# A nanobody against an HMA domain, substitution by substitution

Our target is an HMA (heavy-metal-associated) domain-containing protein from Gammaproteobacteria, and the sequence here may be just one domain of it. The site we are looking at combines a helix, a strand and the loops at either end of that strand.

Target sequence: MIEFNVENMTCGHCAGVVNKAIVQLQSDARVEVDLVAMKIKVFSGLTSDEIIEALEEAGYPASEVKATCFSPQNSFHN

Starting nanobody: DVQLVESGGGLVQPGGSLRLSCAASGFSSDDYMMGWFRQAPGKEREFIGAINGNSHFLFYAVSEKGRFTISRDNSKNTLYLQMNSLRPEDTAVYYCAAWDDDNDEPGPDVYWGQGTLVTVSS

The predicted pose of the binder on its target:
């Protein structure tokens, strides 16, 4: 399972386009979408780079969610 | 005919848990998205999330931070909603819905259950 942040994914149609882009690469891939957080979890044999490339071609820039270390950083604006 | 029957609703205290079930009949579950909605008194019906026929596509439209989990058991043709850490604002009638798997969100040709009431109150 690899988790991604996906830009501009704000509706069910967007989630559907994202899912179809991944399933086209691997037809038995499983995709869980969180529309509020704009994140997806992908359960497949695909690499992070393959998934990101497919999503970008579909119009949805994406980045991998790396290991969650505690971040004391406060550079995020609320 | 297509029939959706919800169960598992009831009265629960804040912080409690419930598991709702939706038994489906009259269609092949492989061809349908299934999802959960809720409607609190005086509010519009709110979409919670949905899962497709083979459970490979699952999405959530509410920010419940993992309190709600949708799953599906196609051998029983049954949709589930697990609700944890319940709050008074979760009080609503919860509806099961099914619609064509070609649609990511429900359209006008949606099948609805009768609803099951969840009351979260001390």
């Amino acid at each position: 399972m690899i988790e991604f942040n996906v830009e501009n994914m704000t509706c069910g149609h967007c989630a559907g386009v994202v899912n179809k882009a991944i399933v086209q690469l691997q037809s038995d891939a499983r995709v869980e979408v969180d529309l509020v957080a704009m994140k997806i979890k992908v359960f497949s044999g695909l690499t992070s780079d393959e998934i990101i490339e497919a999503l970008e071609e579909a119009g949805y820039p994406a980045s991998e969610v790396k290991a969650t270390c505690f971040s004391p950083q406060n550079s995020f604006h609320n | 005919d297509v029939q959706l029957v919800e169960s598992g609703g009831g009265l629960v205290q804040p912080g409690g848990s419930l598991r709702l079930s939706c038994a489906a009949s009259g269609f092949s579950s492989d061809d349908y998205m299934m999802g959960w909605f809720r409607q609190a008194p005086g509010k519009e019906r709110e979409f919670i999330g949905a899962i497709n026929g083979n459970s490979h596509f699952l999405f959530y439209a509410v920010s419940e931070k993992g309190r709600f989990t949708i799953s599906r058991d196609n051998s029983k043709n049954t949709l589930y909603l697990q609700m944890n850490s319940l709050r008074p604002e979760d009080t609503a009638v919860y509806y099961c819905a099914a619609w064509d798997d070609d649609n990511d969100e429900p359209g006008p040709d949606v099948y609805w259950g009768q609803g099951t009431l969840v009351t979260v109150s001390s």

We number each chain sequentially, without an antibody numbering scheme. The target's helix presents Gly12, His13, Ala15, Gly16, Asn19 and Lys20. Its strand runs from Arg30 to Asp34, flanked by Asp28 and Ala29 on one side and Leu35 and Val36 on the other. The starting nanobody lays CDR2 and the adjoining framework along the strand, while CDR3 meets the helix.

Every structure and outcome you will meet comes from computation, and none from a measurement at the bench. Each design is built on, and compared with, the best so far, which we call the current lead.

## 1. Glycine in place of His56

We begin in CDR2, where His56 rests against the target's Asp28 and Arg30 and forms a backbone hydrogen bond with its Val31. With glycine here, predicted affinity decreases sharply, and we keep the starting design. The variant cannot be placed reliably on the target. Glycine removes the side chain and frees the backbone, and either could unsettle the pairing.

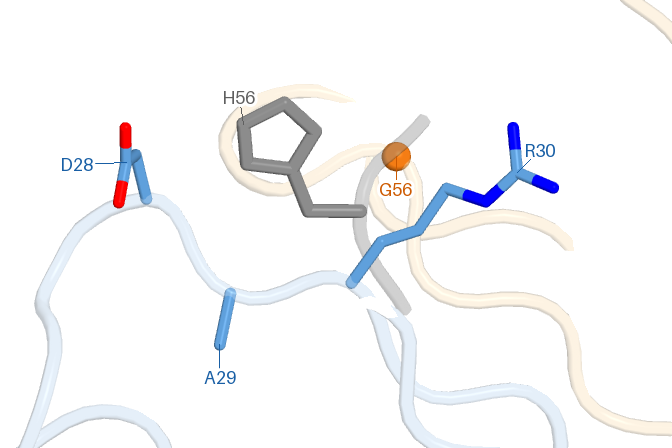
Glycine in place of His56, overlaid on the earlier pose near target Asp28, Ala29 and Arg30, with the old side chain gray, the new residue orange and the target blue. These views use one predicted model apiece and draw its polar contacts as dashes; the description keeps to bonds found in a majority of the models.

## 2. Asparagine in place of Asp104, arginine in place of Glu105

Over in CDR3, Asp104 touches the target's His13 and Gly16, while Glu105 hydrogen-bonds to the backbone of its Gly12. This pair of substitutions is predicted to be very damaging, and we drop it. No dependable pose emerges. Turning a negative stretch positive may disturb the loop, but we cannot blame either substitution alone.

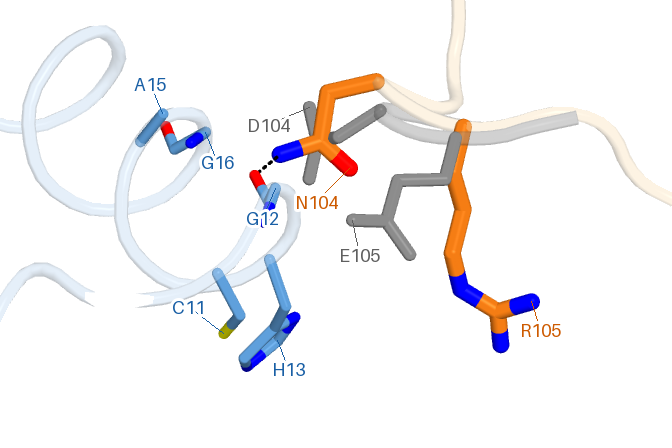
Asparagine in place of Asp104 and arginine in place of Glu105, beside target Gly12, His13 and Gly16.

## 3. Tyrosine in place of Asp104

Now only Asp104 changes, trading its acidic group beside target His13 and Gly16 for an aromatic ring. Predicted binding is essentially unchanged, so the current lead stays. The tyrosine lies against the target's Gly16 and Lys20, and the nanobody's Phe57 picks up target Val33. It looks like an even exchange.

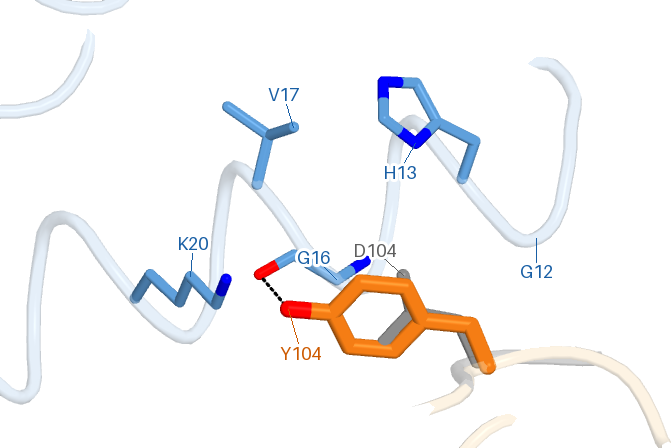
Tyrosine in place of Asp104, with target His13, Gly16 and Lys20.

## 4. Glycine in place of Ser55

Ser55, in CDR2, only grazes the target's Arg30. With glycine, the modelled interaction gets stronger, and this becomes the current lead. Gly55 makes no lasting contact, and the nanobody's Asp104 loses its contact with target His13, so contacts do not explain the gain. Perhaps glycine lets the loop turn more easily.

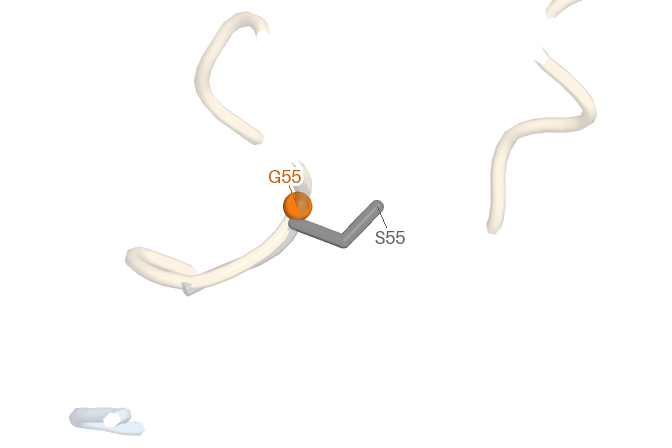
Glycine in place of Ser55, with no target residue close enough to draw.

## 5. Tyrosine in place of Asp104, alanine in place of Val110

In the current lead, Asp104 touches target Gly16 and forms a salt bridge with target Lys20; Val110, also in CDR3, has no steady partner on the target. Predicted affinity increases, and we carry both substitutions forward.

Tyr104 lies across the target's Gly12, His13 and Gly16, Ala110 stays out of contact, and the nanobody's Glu105 lets go of the helix. Glycines leave a helix surface open, which plausibly suits a flat ring. But remember that tyrosine alone made no difference before Gly55 arrived, so the gain could come from Ala110 or from the combination.

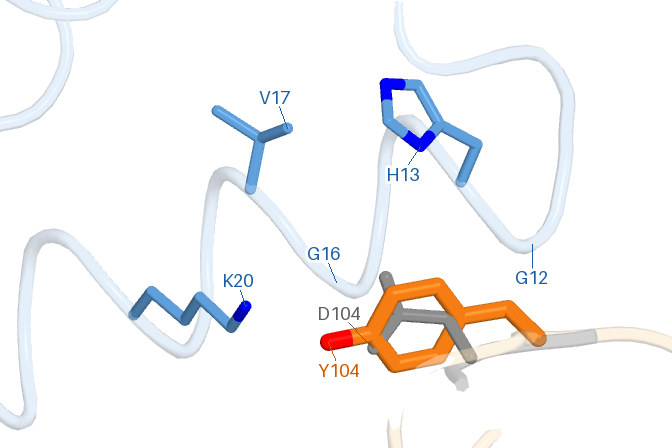
Tyrosine in place of Asp104, with target Gly12, His13, Gly16 and Lys20.

## 6. Phenylalanine in place of Leu58, glycine in place of Phe59

Back in CDR2, Leu58 pairs its backbone with target Val31 and Val33 and leans on Glu32 between them. Phe59 touches the target's Gly12 and Val33. This design is predicted to bind far worse, and we set it aside. Its placement is uncertain. Losing the ring between helix and strand is a plausible cause, though extra bulk at position 58 may contribute.

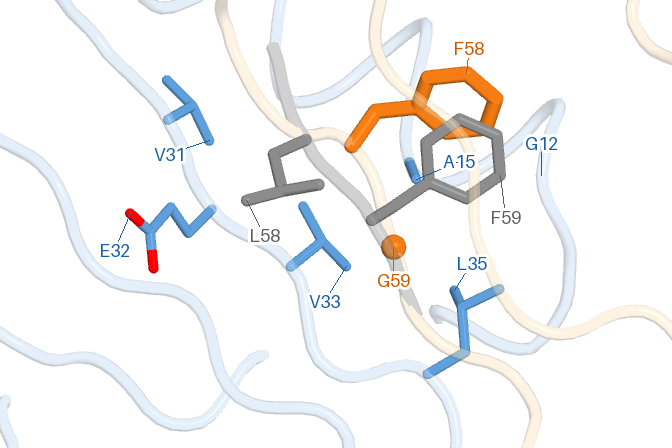
Phenylalanine in place of Leu58 and glycine in place of Phe59, overlaid on the earlier pose near target Gly12, Glu32 and Val33.

## 7. Alanine in place of His56

The nanobody's His56 still sits against target Asp28 and Arg30, and alanine shortens it to a methyl group. Predicted binding is reduced, so histidine stays. The backbone bond to target Val31 survives, but the side-chain contacts go. Since alanine lacks glycine's flexibility, this suggests that the histidine ring itself matters.

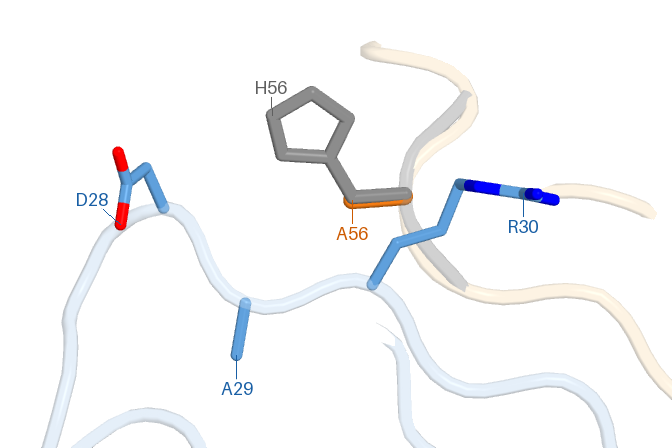
Alanine in place of His56, near target Asp28, Ala29 and Arg30.

## 8. Arginine in place of Leu58

Here we exchange the nanobody's leucine that leans on target Glu32. Predicted binding is improved, and Arg58 joins the current lead. It keeps the backbone bonds to target Val31 and Val33 and adds a salt bridge with Glu32. Nearby, the nanobody's Phe57 gains target Val31, while His56 loses target Asp28. The likely reason for the gain is that an acidic group now has a positive partner where it had only hydrocarbon.

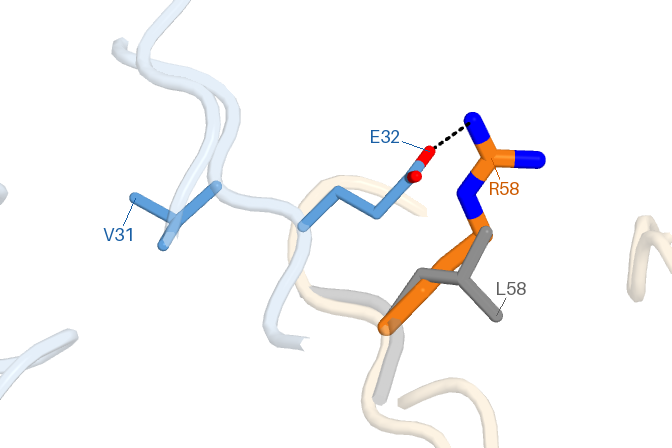
Arginine in place of Leu58, with target Val31 and Glu32.

## 9. Serine in place of Phe57

The nanobody's Phe57 reaches Ala15, Gly16 and Asn19 on the target's helix and Val31 on its strand. With serine, the modelled interaction gets much weaker, and we keep phenylalanine. There is no trustworthy pose to inspect, but a small polar group presumably cannot fill the space the ring occupies.

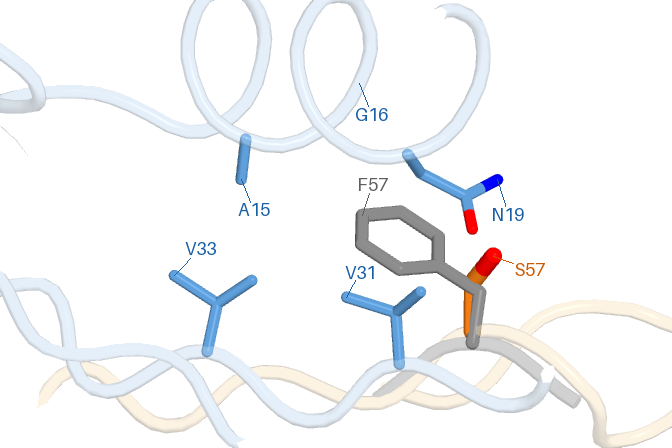
Serine in place of Phe57, overlaid on the earlier pose among target Ala15, Gly16, Asn19 and Val31.

## 10. Glycine in place of His56

With Arg58 present, the side chain of the nanobody's His56 contacts target Arg30. Glycine is predicted to be damaging, and the current lead stands. The backbone bond to target Val31 holds, but the Arg30 contact disappears. The nanobody's Arg58 also comes close to that arginine, which may add repulsion.

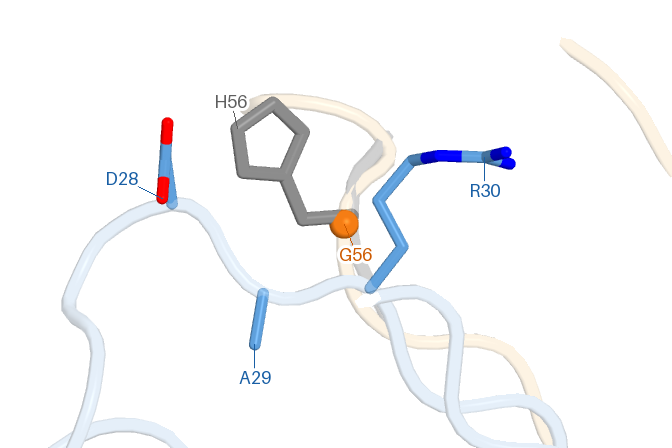
Glycine in place of His56, near target Asp28, Ala29 and Arg30.

## 11. Threonine in place of Ser28

We turn to CDR1, where the nanobody's Ser28 has no regular contact with the target. Threonine is predicted to be tolerated, with no clear gain, so we do not carry it forward. It makes no steady contact either, and an extra methyl group here probably matters little.

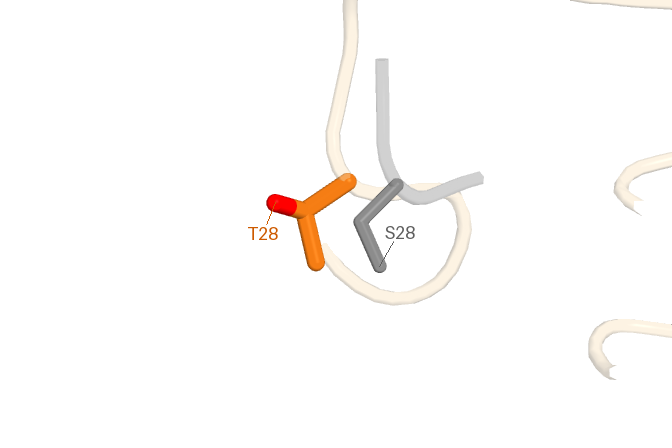
Threonine in place of Ser28, with no target residue within drawing range.

## 12. Tryptophan in place of His56

What about a larger ring where the nanobody's His56 meets target Arg30? Predicted affinity decreases, and we retain histidine. Tryptophan touches both Asp28 and Arg30 of the target and keeps the backbone bond to its Val31, so the contacts do not account for the loss. Histidine's size or polarity may simply fit better.

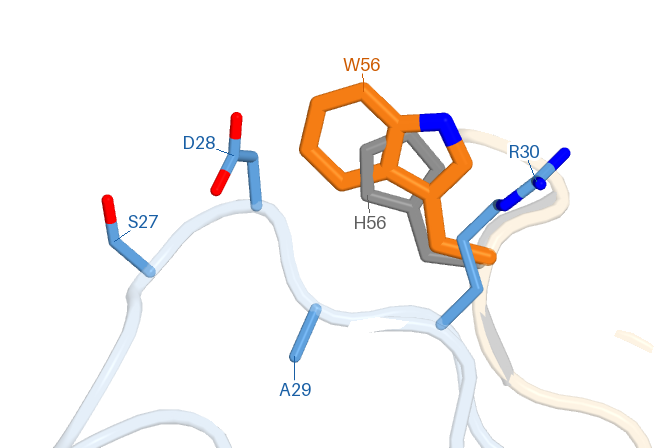
Tryptophan in place of His56, near target Ser27, Asp28 and Arg30.

## 13. Lysine in place of Arg58, histidine in place of Tyr104

The nanobody's Arg58 pairs with target Glu32, and its Tyr104 covers target Gly12, His13 and Gly16. The modelled interaction gets weaker, and neither substitution is kept. Lysine still makes the salt bridge and histidine touches the same helix residues, although the nanobody's Phe57 loses target Val31. Finer details of shape may matter, and we cannot say at which position.

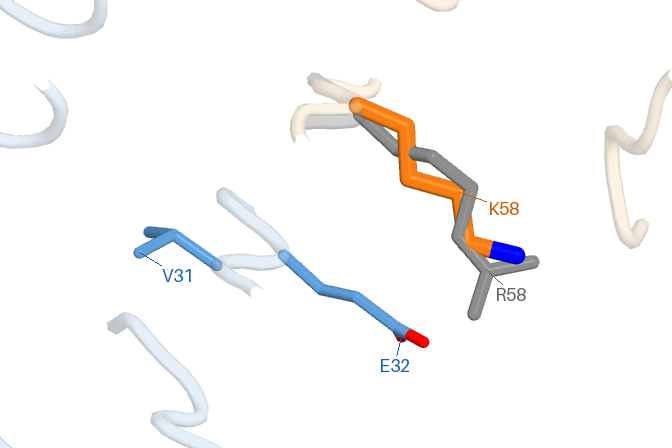
Lysine in place of Arg58, with target Val31 and Glu32.

## 14. Phenylalanine in place of Ser29, serine in place of Asp30

Neither of these CDR1 residues consistently touches the target. The design is predicted to bind better and becomes the current lead. The new residues make no steady contact either, leaving the gain unexplained. An indirect effect on loop shape or overall charge is possible, from either substitution or both.

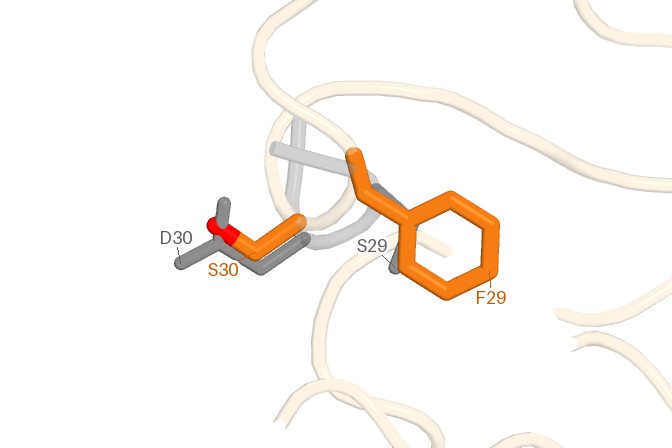
Phenylalanine in place of Ser29 and serine in place of Asp30, with no target residue near enough to show.

## 15. Glycine in place of His56

With CDR1 altered, the nanobody's His56 continues to rest on target Arg30. On changing it to glycine, predicted binding is reduced, and the current lead is unchanged. The backbone bond to target Val31 remains, but the Arg30 contact goes, and the nanobody's Phe57 slips off Val31. Histidine may help to position its neighbour too.

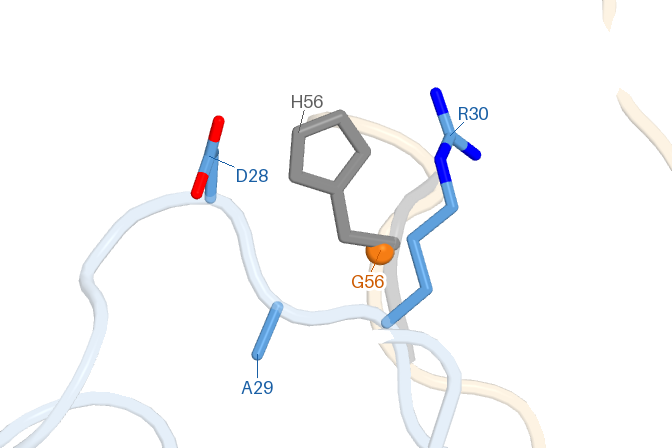
Glycine in place of His56, beside target Asp28, Ala29 and Arg30.

## 16. Tryptophan in place of Tyr104

This substitution enlarges the CDR3 ring lying over target Gly12, His13 and Gly16. Predicted affinity decreases steeply, so tyrosine stays. Tryptophan keeps those contacts and even reaches target Lys20, which offers no explanation. Its bulk may strain the loop; notice that touching more of the target need not mean fitting it better.

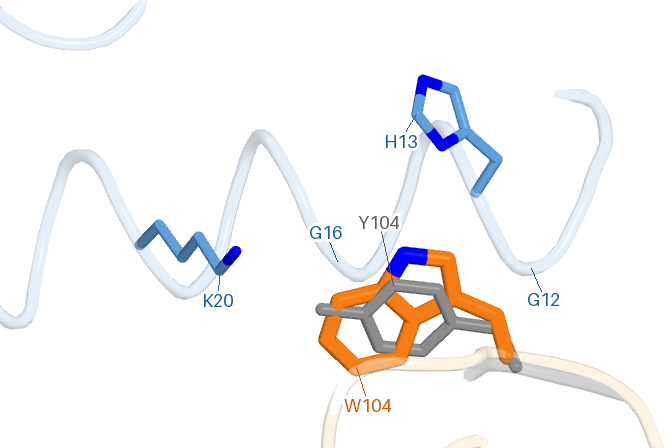
Tryptophan in place of Tyr104, with target Gly12, His13, Gly16 and Lys20.

## 17. Alanine in place of Phe57, isoleucine in place of Phe59

In CDR2, Phe57 contacts target Ala15, Gly16, Asn19 and Val31, and Phe59 contacts target Gly12, Ala15 and Val33. Together these substitutions are predicted to be highly damaging, and both rings stay.

Ala57 retains only target Asn19, while Ile59 touches target Ala15, Val33 and Leu35. The nanobody's Ser63 and Tyr104 lose target Val36 and His13 respectively, and its Arg58 approaches the like-charged target Arg30. The smaller side chains seem to let the interface shift, though we cannot separate their effects.

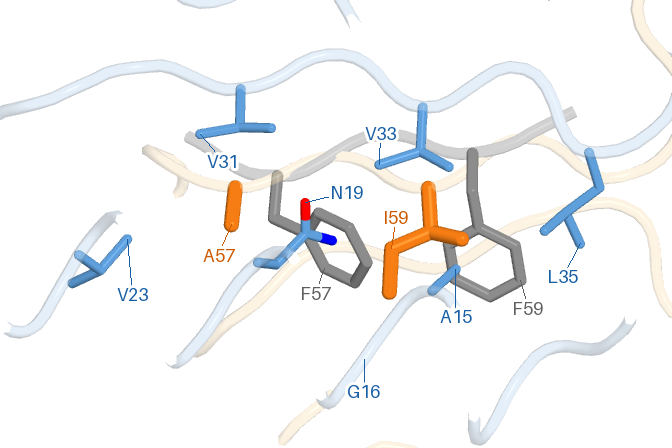
Alanine in place of Phe57 and isoleucine in place of Phe59, among target Ala15, Asn19, Val31, Val33 and Leu35.

## 18. Glutamate in place of His56, leucine in place of Tyr104

The nanobody's His56 meets target Arg30, and its Tyr104 meets target Gly12, His13 and Gly16. Predicted binding is greatly reduced, and we keep the current lead. No convincing arrangement of the complex appears. You might expect glutamate to pair with Arg30, but any such benefit seems outweighed by losing one or both rings.

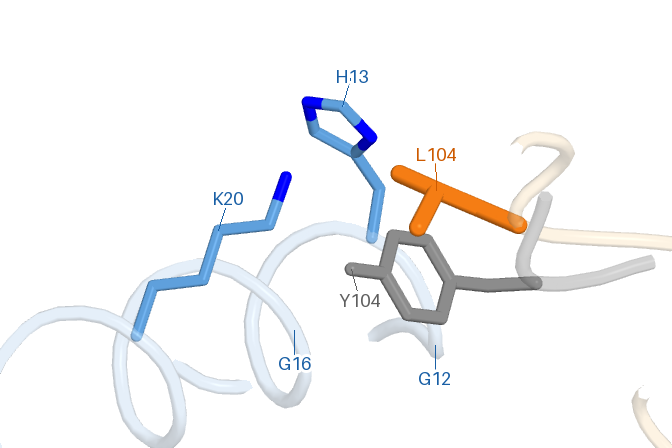
Leucine in place of Tyr104, overlaid on the earlier pose near target Gly12, His13, Gly16 and Lys20.

## The final design and what the target wants

The best overall is design 14, which has a confidently modelled interface and is predicted to bind far better than the start. It carries Phe29, Ser30, Gly55, Arg58, Tyr104 and Ala110.

Final nanobody: DVQLVESGGGLVQPGGSLRLSCAASGFSFSDYMMGWFRQAPGKEREFIGAINGNGHFRFYAVSEKGRFTISRDNSKNTLYLQMNSLRPEDTAVYYCAAWDDDNYEPGPDAYWGQGTLVTVSS

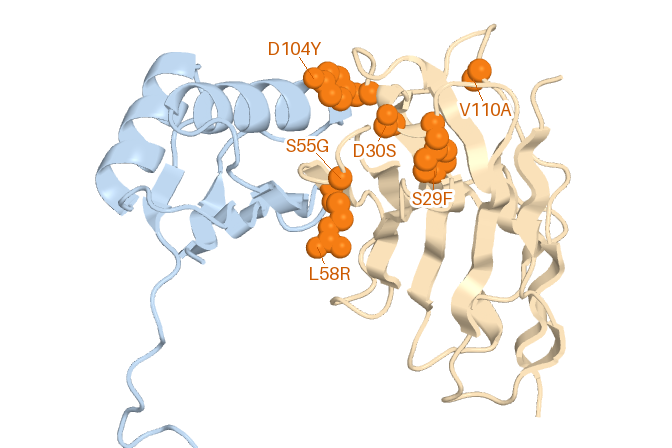
The whole final complex, with the target pale blue, the nanobody pale orange and the side chains that differ from the start as orange spheres.

So what do the predictions favor? First, a binder whose backbone pairs with the target's strand: positions 56, 58 and 60 hydrogen-bond along target Val31, Val33 and Leu35. Framework Tyr60, and Ser63 against target Val36, take part but are never varied.

On that backbone, they favor histidine at 56 against target Arg30, arginine at 58 opposite target Glu32, and phenylalanines at 57 and 59 spanning helix and strand. The case for Phe57 is more direct, since Phe59 only changes in company. Over the helix's glycines they favor tyrosine at 104, whose gain appears alongside Ala110. Glycine at 55 and the pair Phe29 and Ser30 also help, apparently indirectly.

Finally, the predictions advise against shrinking the side chains at 56 and 57, and probably 59, against putting tryptophan at 56 or 104, and against pairing asparagine at 104 with arginine at 105. This site appears to want rings of a particular size and a positive partner for its Glu32, presented on a well-paired backbone.